Student: The target is an S1 motif domain-containing protein from Bacteroidota.

Its sequence is: MDLKVGDKVDLIVVRQTALGFTVLIDEEFEGILYLNELYQKIEEGQKLVGYIKKIRDDEKIDVSLQAIGFKHTIVKNEITILNALRNNNGELALHDKSNPDDIKYQLGMSKKAFKSAIGGLYRQKLITITNEGITLGGQQ

The starting minibinder is: QDPEDALYEALSSGAIYAIVRAKSLEELRAILATLREIAEELEEAGEASEEIRELVELLIEIVREFIREEEERERQ

Predicted structure:
Amino acid sequence: MDLKVGDKVDLIVVRQTALGFTVLIDEEFEGILYLNELYQKIEEGQKLVGYIKKIRDDEKIDVSLQAIGFKHTIVKNEITILNALRNNNGELALHDKSNPDDIKYQLGMSKKAFKSAIGGLYRQKLITITNEGITLGGQQ
Amino acid sequence: QDPEDALYEALSSGAIYAIVRAKSLEELRAILATLREIAEELEEAGEASEEIRELVELLIEIVREFIREEEERERQ
Repeated sequence: MDLKVGDKVDLIVVRQTALGFTVLIDEEFEGILYLNELYQKIEEGQKLVGYIKKIRDDEKIDVSLQAIGFKHTIVKNEITILNALRNNNGELALHDKSNPDDIKYQLGMSKKAFKSAIGGLYRQKLITITNEGITLGGQQ
Repeated sequence: QDPEDALYEALSSGAIYAIVRAKSLEELRAILATLREIAEELEEAGEASEEIRELVELLIEIVREFIREEEERERQ
């Protein structure tokens, strides 16, 4: 098998499963794209660019839509946002509709990265999100 | 859910939670010491994925930066 972890590959979505989607990798290999890594709607037959995440001992292949190391970038961005909140009395006047230039100026990240990071913090119940901004603290 | 993803999430969220709640240099240094112990345990076990090891190293570097920032603030 010529595939290696981190390789950029072409994916065709074959069918939905309970854990995500079965995909065809480079028109040759079968793989699994998990639901918990999905940030967009996925349809059967859709062509995507993906990355080899893991080749299991039984040769099953896990893929991701994100380049290797993306999870670490999300964690770093989450901590950057939390530190900014701490330094500003637990509040930031930034939200998912904020101007990308404001996000870049204040946090040094893209709007896409910001939206991914606040989504993660929200799922971890570490922030609340309103139309006015984000606030440090759990959902009650 | 993939068990390794669950471990990743548990480690990252646990460390983030501890860092956010730390109120002193002493608490930050305790967090750093705990992270270093975890790193040693992962190395001794030899079974942790490269992804998990990289996460722990990232968290260590972040806490060290927070400690440096707090030390600088206290010198003023």

All structures and binding effects here are computed predictions, with nothing measured in a laboratory.

Round 1 changes the binder's L to A at position 35 and F to M at position 66. L35, in helix 2, has no steady target contact, while F66, in helix 3, rests against target I79 and N83. What happens?

Tutor: Predicted affinity increases greatly, and this becomes the template, the design that further mutations build on. M66 only grazes target I79, N83 and R86, but binder I19 now meets target I79, and the backbone of binder A22 hydrogen-bonds to target R86. A flexible methionine or a smaller residue at 35 may let the helices settle better; their effects cannot be separated.

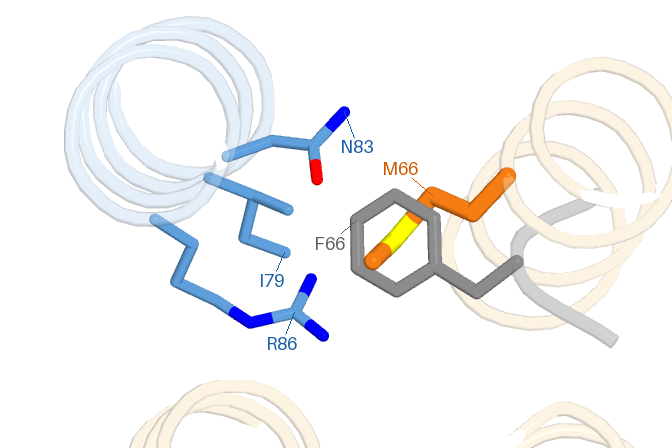
F to M at position 66, with the old side chain gray, the new one orange, and target I79, N83 and R86 blue. The close-ups each come from a single predicted structure, whose polar contacts are dashed; a bond that most other predictions lack is treated as absent in the text.

Student: Round 2 makes I to T at position 16, in helix 1, and I to L at position 62, in helix 3. Both isoleucines touch target I79, and I62 also touches target K76.

Tutor: The pair is predicted to boost binding and is carried forward. L62 keeps the same partners, while T16 lies against target L82 and hydrogen-bonds to Q124. Binder V20 also gains target L126 and L136. Threonine, with a methyl and a hydroxyl, plausibly suits this partly polar spot.

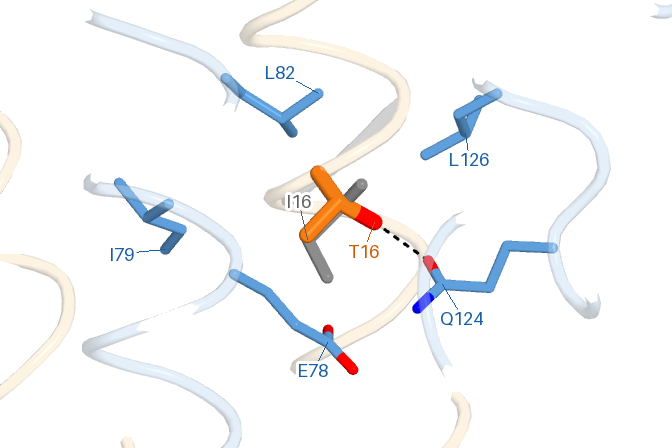
I to T at position 16, near target I79, L82 and Q124.

Student: Round 3 tries S to A at position 12 and S to R at position 13, in helix 1. S12 contacts target V75, and S13 just brushes target Q124.

Tutor: Predicted affinity is essentially unchanged, so the template stays. A12 still touches target V75, and R13 forms a salt bridge with target E78 and a hydrogen bond with Q124. These may only repay the cost of immobilizing and desolvating arginine.

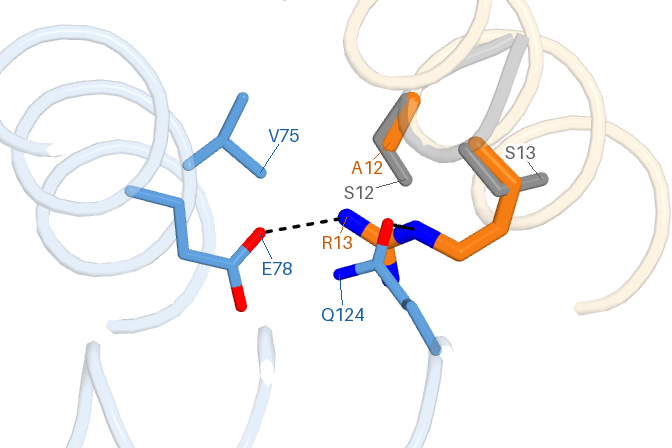
S to A at position 12 and S to R at position 13, with target V75, E78 and Q124.

Student: What about round 4, E to Q at position 61 and L to F at position 62? In helix 3, E61 touches target V5, and L62 touches target K76 and I79.

Tutor: This is expected to be a far weaker binder, with no reliable bound arrangement. The rigid ring may not fit where leucine does, though the lost charge at 61 could also matter.

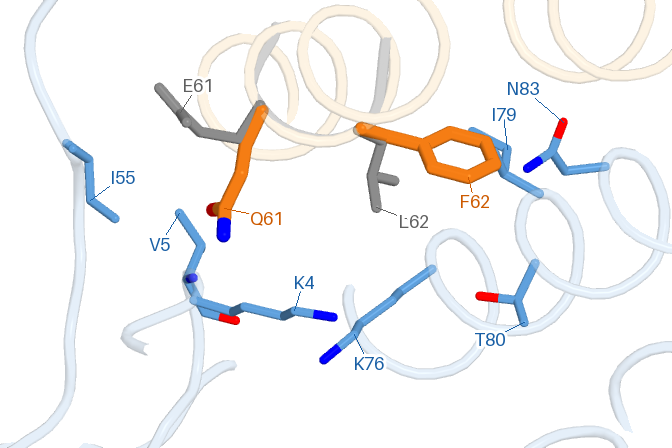
E to Q at position 61 and L to F at position 62, overlaid on the template's pose near target V5, K76 and I79.

Student: Round 5 alters helix 1 with E to N at position 9 and V to A at position 20. E9 has no lasting partner, and V20 sits against target L82, L126 and L136.

Tutor: These mutations are predicted to stabilize the complex, giving a new template. N9 has no partner either, and A20 keeps target L82 and L126. Binder I19 gains target L82, while binder L28 and E70 reach target R86. The smaller alanine may permit closer seating, although removing the charge at 9 could contribute.

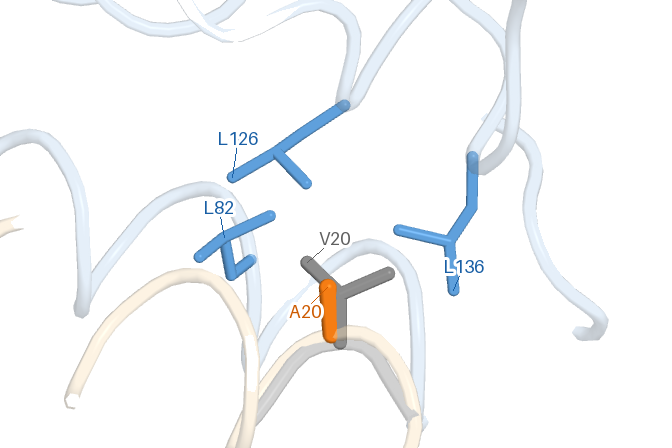
V to A at position 20, with target L82, L126 and L136.

Student: Round 6 combines Q to S at position 1 with S to R at position 13. The terminal Q1 has no steady contact, and S13 skims target Q124.

Tutor: Predicted affinity holds about level, and neither mutation is kept. S1 stays free and R13 leans on target Q124. Arginine here again appears to add little.

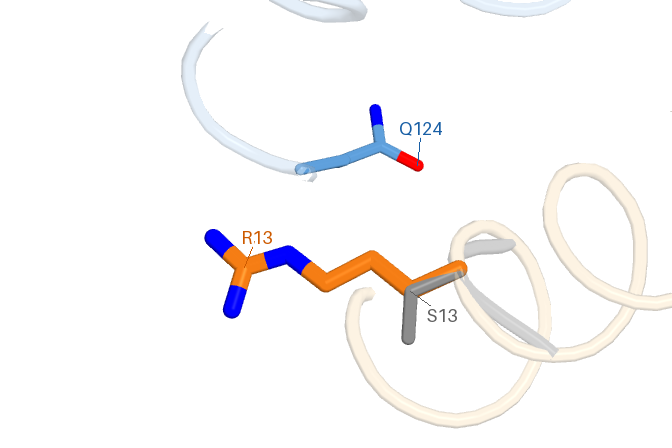
S to R at position 13, beside target Q124.

Student: Round 7 brings Y to E at position 8 and R to Y at position 53. Y8, in helix 1, lies against target K71, H72 and V75, hydrogen-bonding to the first two. R53, in helix 3, has no regular partner.

Tutor: Predicted affinity decreases. E8 retains only target H72, and Y53 finds no partner. Binder D5 also loses its salt bridge to target K71. Glutamate probably cannot replace the ring's broad packing surface.

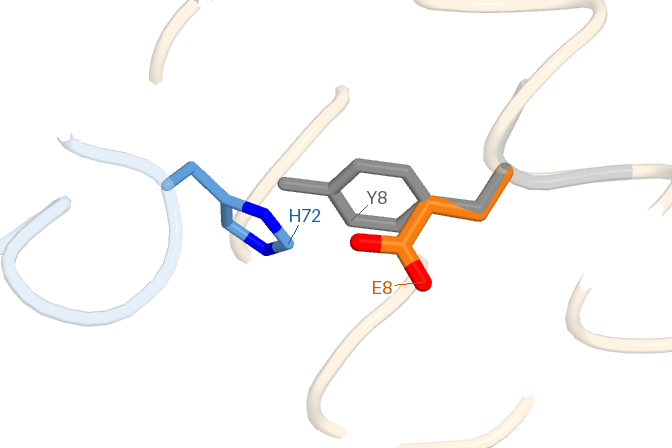
Y to E at position 8, beside target H72.

Student: Round 8 makes T to I at position 16 and L to I at position 62. T16 contacts target L82 and Q124, and L62 contacts target K76 and I79.

Tutor: Restoring both isoleucines is predicted to diminish binding. I62 keeps the same neighbours, but I16 shifts to target E78 and I79, without the Q124 hydrogen bond, and binder E70 loses target R86. This agrees with round 2 and suggests that the hydroxyl matters, though the two positions again change together.

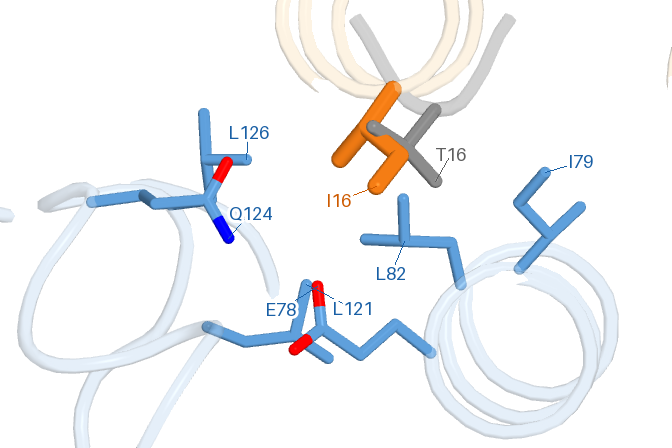
T to I at position 16, among target E78, I79, L82 and Q124.

Student: In round 9, helix 3 gets L to N at position 58 and M to S at position 66. L58 touches target H72, and M66 now rests on target N83 and R86.

Tutor: The pair is predicted to destabilize the complex severely, leaving no trustworthy placement. Small polar side chains probably remove packing that holds this helix against the target.

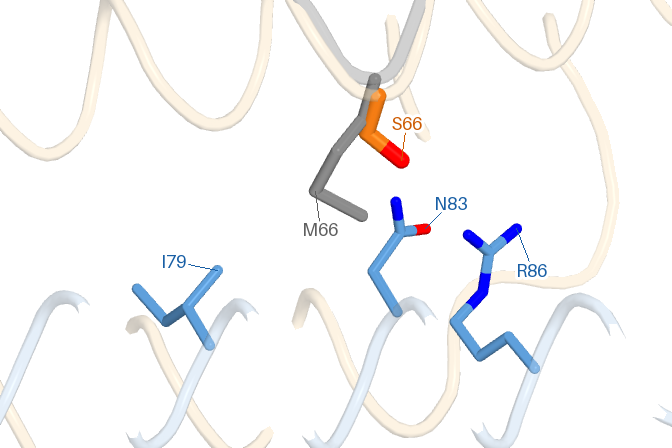
M to S at position 66, overlaid on the template's pose near target I79, N83 and R86.

Student: Round 10 has Y to D at position 8 and L to V at position 28. Y8 covers target K71, H72 and V75, while L28, in helix 2, meets target R86.

Tutor: The variant is expected to be a weaker binder. D8 forms a salt bridge with target K71 and a hydrogen bond with H72 but misses V75, and V28 falls short of the target. As in round 7, an acid seems a poor substitute for the ring, though the shorter residue at 28 may share the blame.

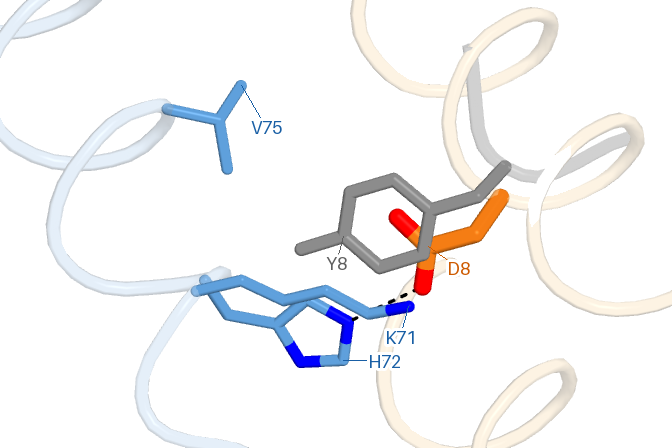
Y to D at position 8, with target K71, H72 and V75.

Student: And round 11, L to S at position 55 and E to W at position 70? In helix 3, L55 touches target V75 and E70 makes a salt bridge with target R86.

Tutor: Predicted affinity decreases sharply, and the binder's position becomes uncertain. Serine offers little hydrophobic surface and tryptophan cannot form a salt bridge, so either could be responsible.

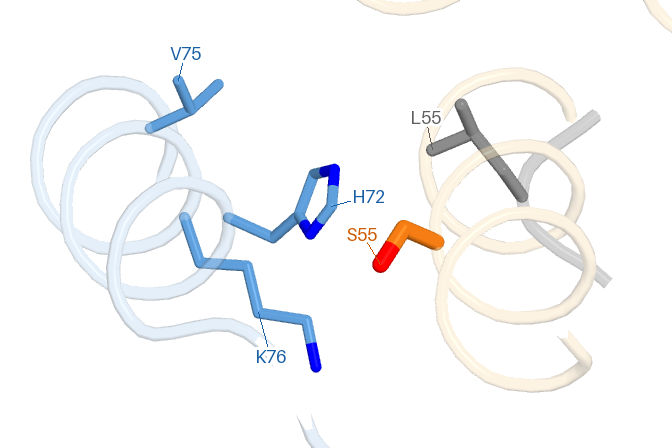
L to S at position 55, near target H72, V75 and K76.

Student: Round 12 tries L to Y at position 58 and E to T at position 70. The old residues engage target H72 and R86, respectively.

Tutor: This is predicted to diminish binding. Y58 reaches target H72 and K76, but T70 has no partner. Binder E57 gains a salt bridge to target K54, while binder D5 and Y8 lose target K71. The larger ring may shift the binder, trading away useful contacts.

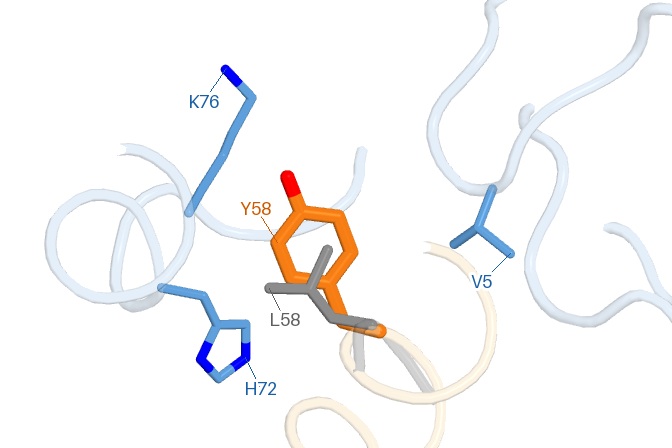
L to Y at position 58, with target V5, H72 and K76.

Student: Round 13 makes E to K at position 51 and M to H at position 66, both in helix 3. E51 touches target I68, and M66 touches target N83 and R86.

Tutor: Predicted affinity decreases greatly. Yet H66 hydrogen-bonds to target N83 and R86, and K51 makes a backbone hydrogen bond with target H72, so the contacts do not explain the drop. Repulsion between the new lysine and nearby target K71 is one possibility.

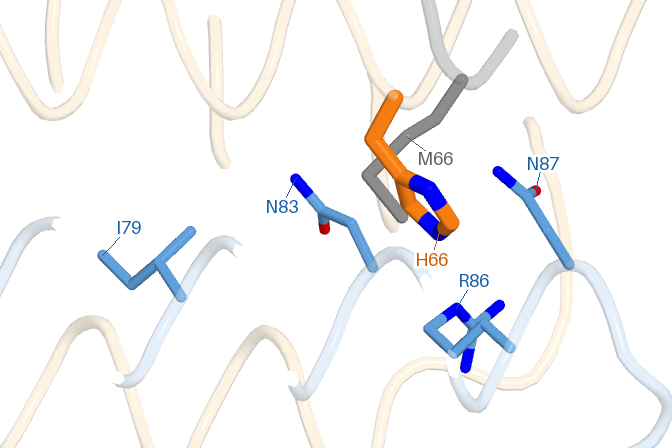
M to H at position 66, with target I79, N83, R86 and N87.

Student: Round 14 puts I to H at position 19 and A to E at position 20 into helix 1. I19 lies on target I79 and L82, and A20 on target L82 and L126.

Tutor: This is expected to be a much weaker binder, and no dependable complex emerges. Polar or charged groups would probably give up water without finding good partners on this hydrophobic patch.

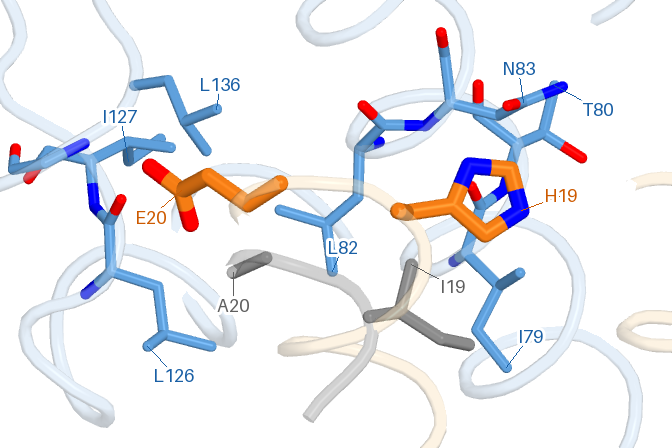
I to H at position 19 and A to E at position 20, overlaid on the template's pose near target I79, L82 and L126.

Student: Round 15 uses D to Q at position 2 and L to Q at position 28. D2, in the opening loop, has a salt bridge with target K54, and L28 contacts target R86.

Tutor: Together they are predicted to destabilize the complex. Q2 has no steady partner, and Q28 hardly reaches target R86, which binder M66 and E70 also lose. Both the missing charge and looser packing around that arginine may count.

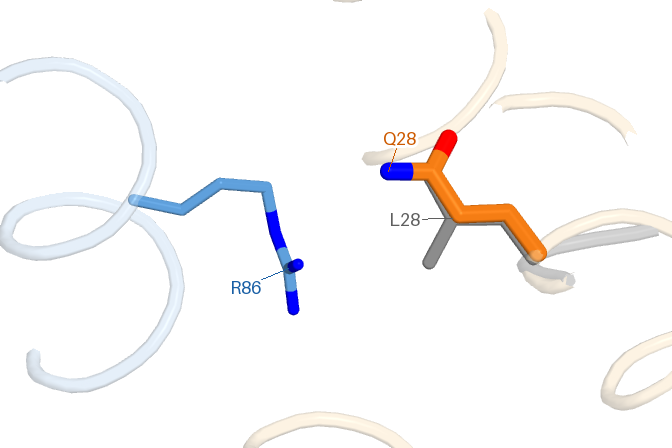
L to Q at position 28, beside target R86.

Student: Round 16 changes L to A at position 59 and M to F at position 66. L59, in helix 3, lightly touches target V75 and I79, while M66 meets target N83 and R86.

Tutor: Predicted affinity decreases steeply, with no convincing bound structure. Phenylalanine may fit poorly, consistent with round 1, or L59 may support the binder's own fold.

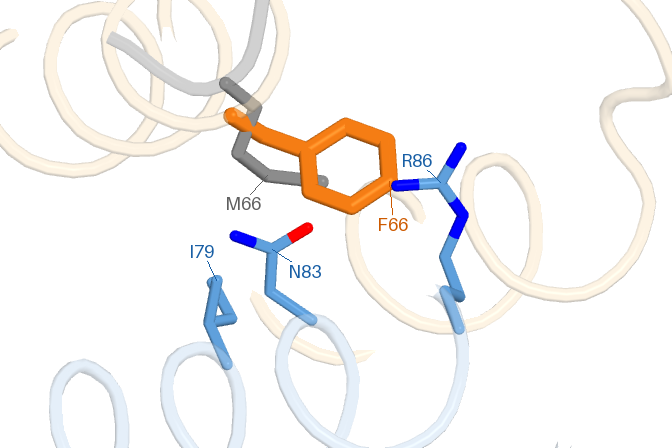
M to F at position 66, overlaid on the template's pose near target I79, N83 and R86.

Student: Round 17 introduces S to I at position 12 and A to Y at position 22. S12 touches target V75, and A22, in a loop, hydrogen-bonds through its backbone to target R86.

Tutor: The mutations are predicted to diminish binding. I12 keeps target V75 and Y22 engages target R86 more extensively, but binder Y8, A20 and L28 lose target V75, L82 and R86, respectively. The added bulk may displace these neighbours.

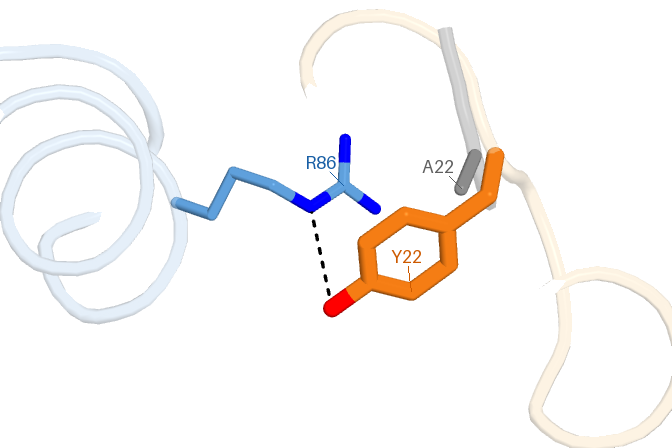
A to Y at position 22, beside target R86.

Student: Round 18 makes D to N at position 5, in helix 1, and E to R at position 54, in helix 3. D5 has a salt bridge with target K71, and E54 hydrogen-bonds to target H72.

Tutor: Predicted affinity stays much the same, and the template is retained. N5 hydrogen-bonds to target K71 and R54 rests on target H72, so neither negative charge appears essential.

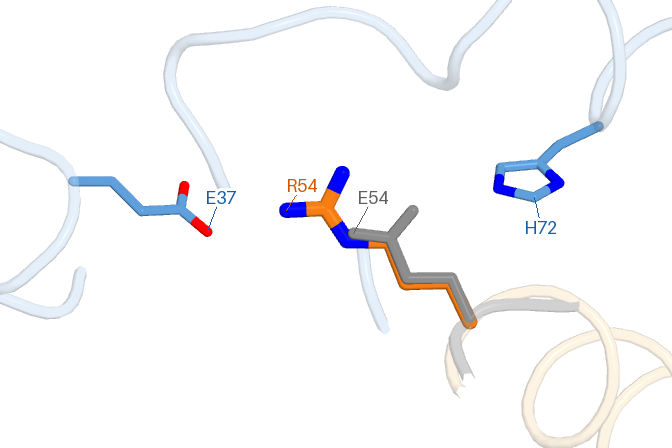
E to R at position 54, with target E37 and H72.

Student: Which design comes out best overall?

Tutor: The template from round 5, which is expected to be a far stronger binder than the start. It carries N9, T16, A20, A35, L62 and M66.

Its sequence is: QDPEDALYNALSSGATYAIARAKSLEELRAILATAREIAEELEEAGEASEEIRELVELLIELVREMIREEEERERQ

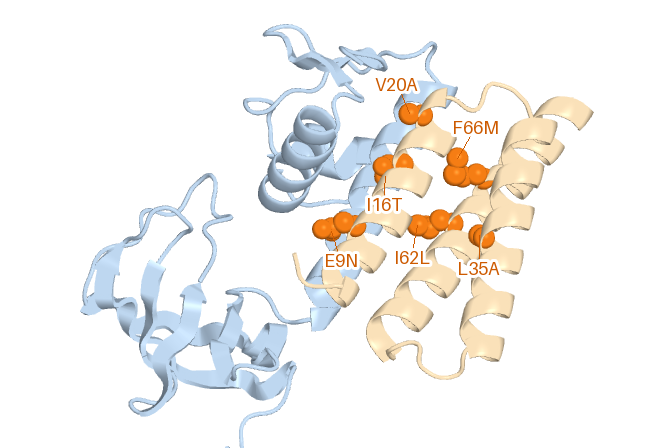
The final complex, with the target pale blue, the binder pale orange, and side chains that differ from the start as orange spheres.

Student: What does this target want from a binder?

Tutor: Because the mutations come in pairs, individual preferences are inferences. The predictions favor snug, mostly hydrophobic packing along the target helix from K71 to R86. On binder helix 1, that means aromatic Y8 against target K71, H72 and V75, a small residue at 12, threonine at 16 to bond with target Q124, and nonpolar I19 and small A20 on the patch around target L82.

On helix 3 they favor leucines at 55, 58, 59 and 62, and flexible methionine at 66. Target R86 is best surrounded by binder L28, the backbone of A22 and acidic E70. Binder positions 5, 13 and 54 look more tolerant.

The predictions disfavor acids at 8, polar replacements for the hydrophobic contacts, and rings at 22, 58, 62 or 66. Extra hydrogen bonds or salt bridges do not reliably raise predicted affinity, especially when existing packing is lost.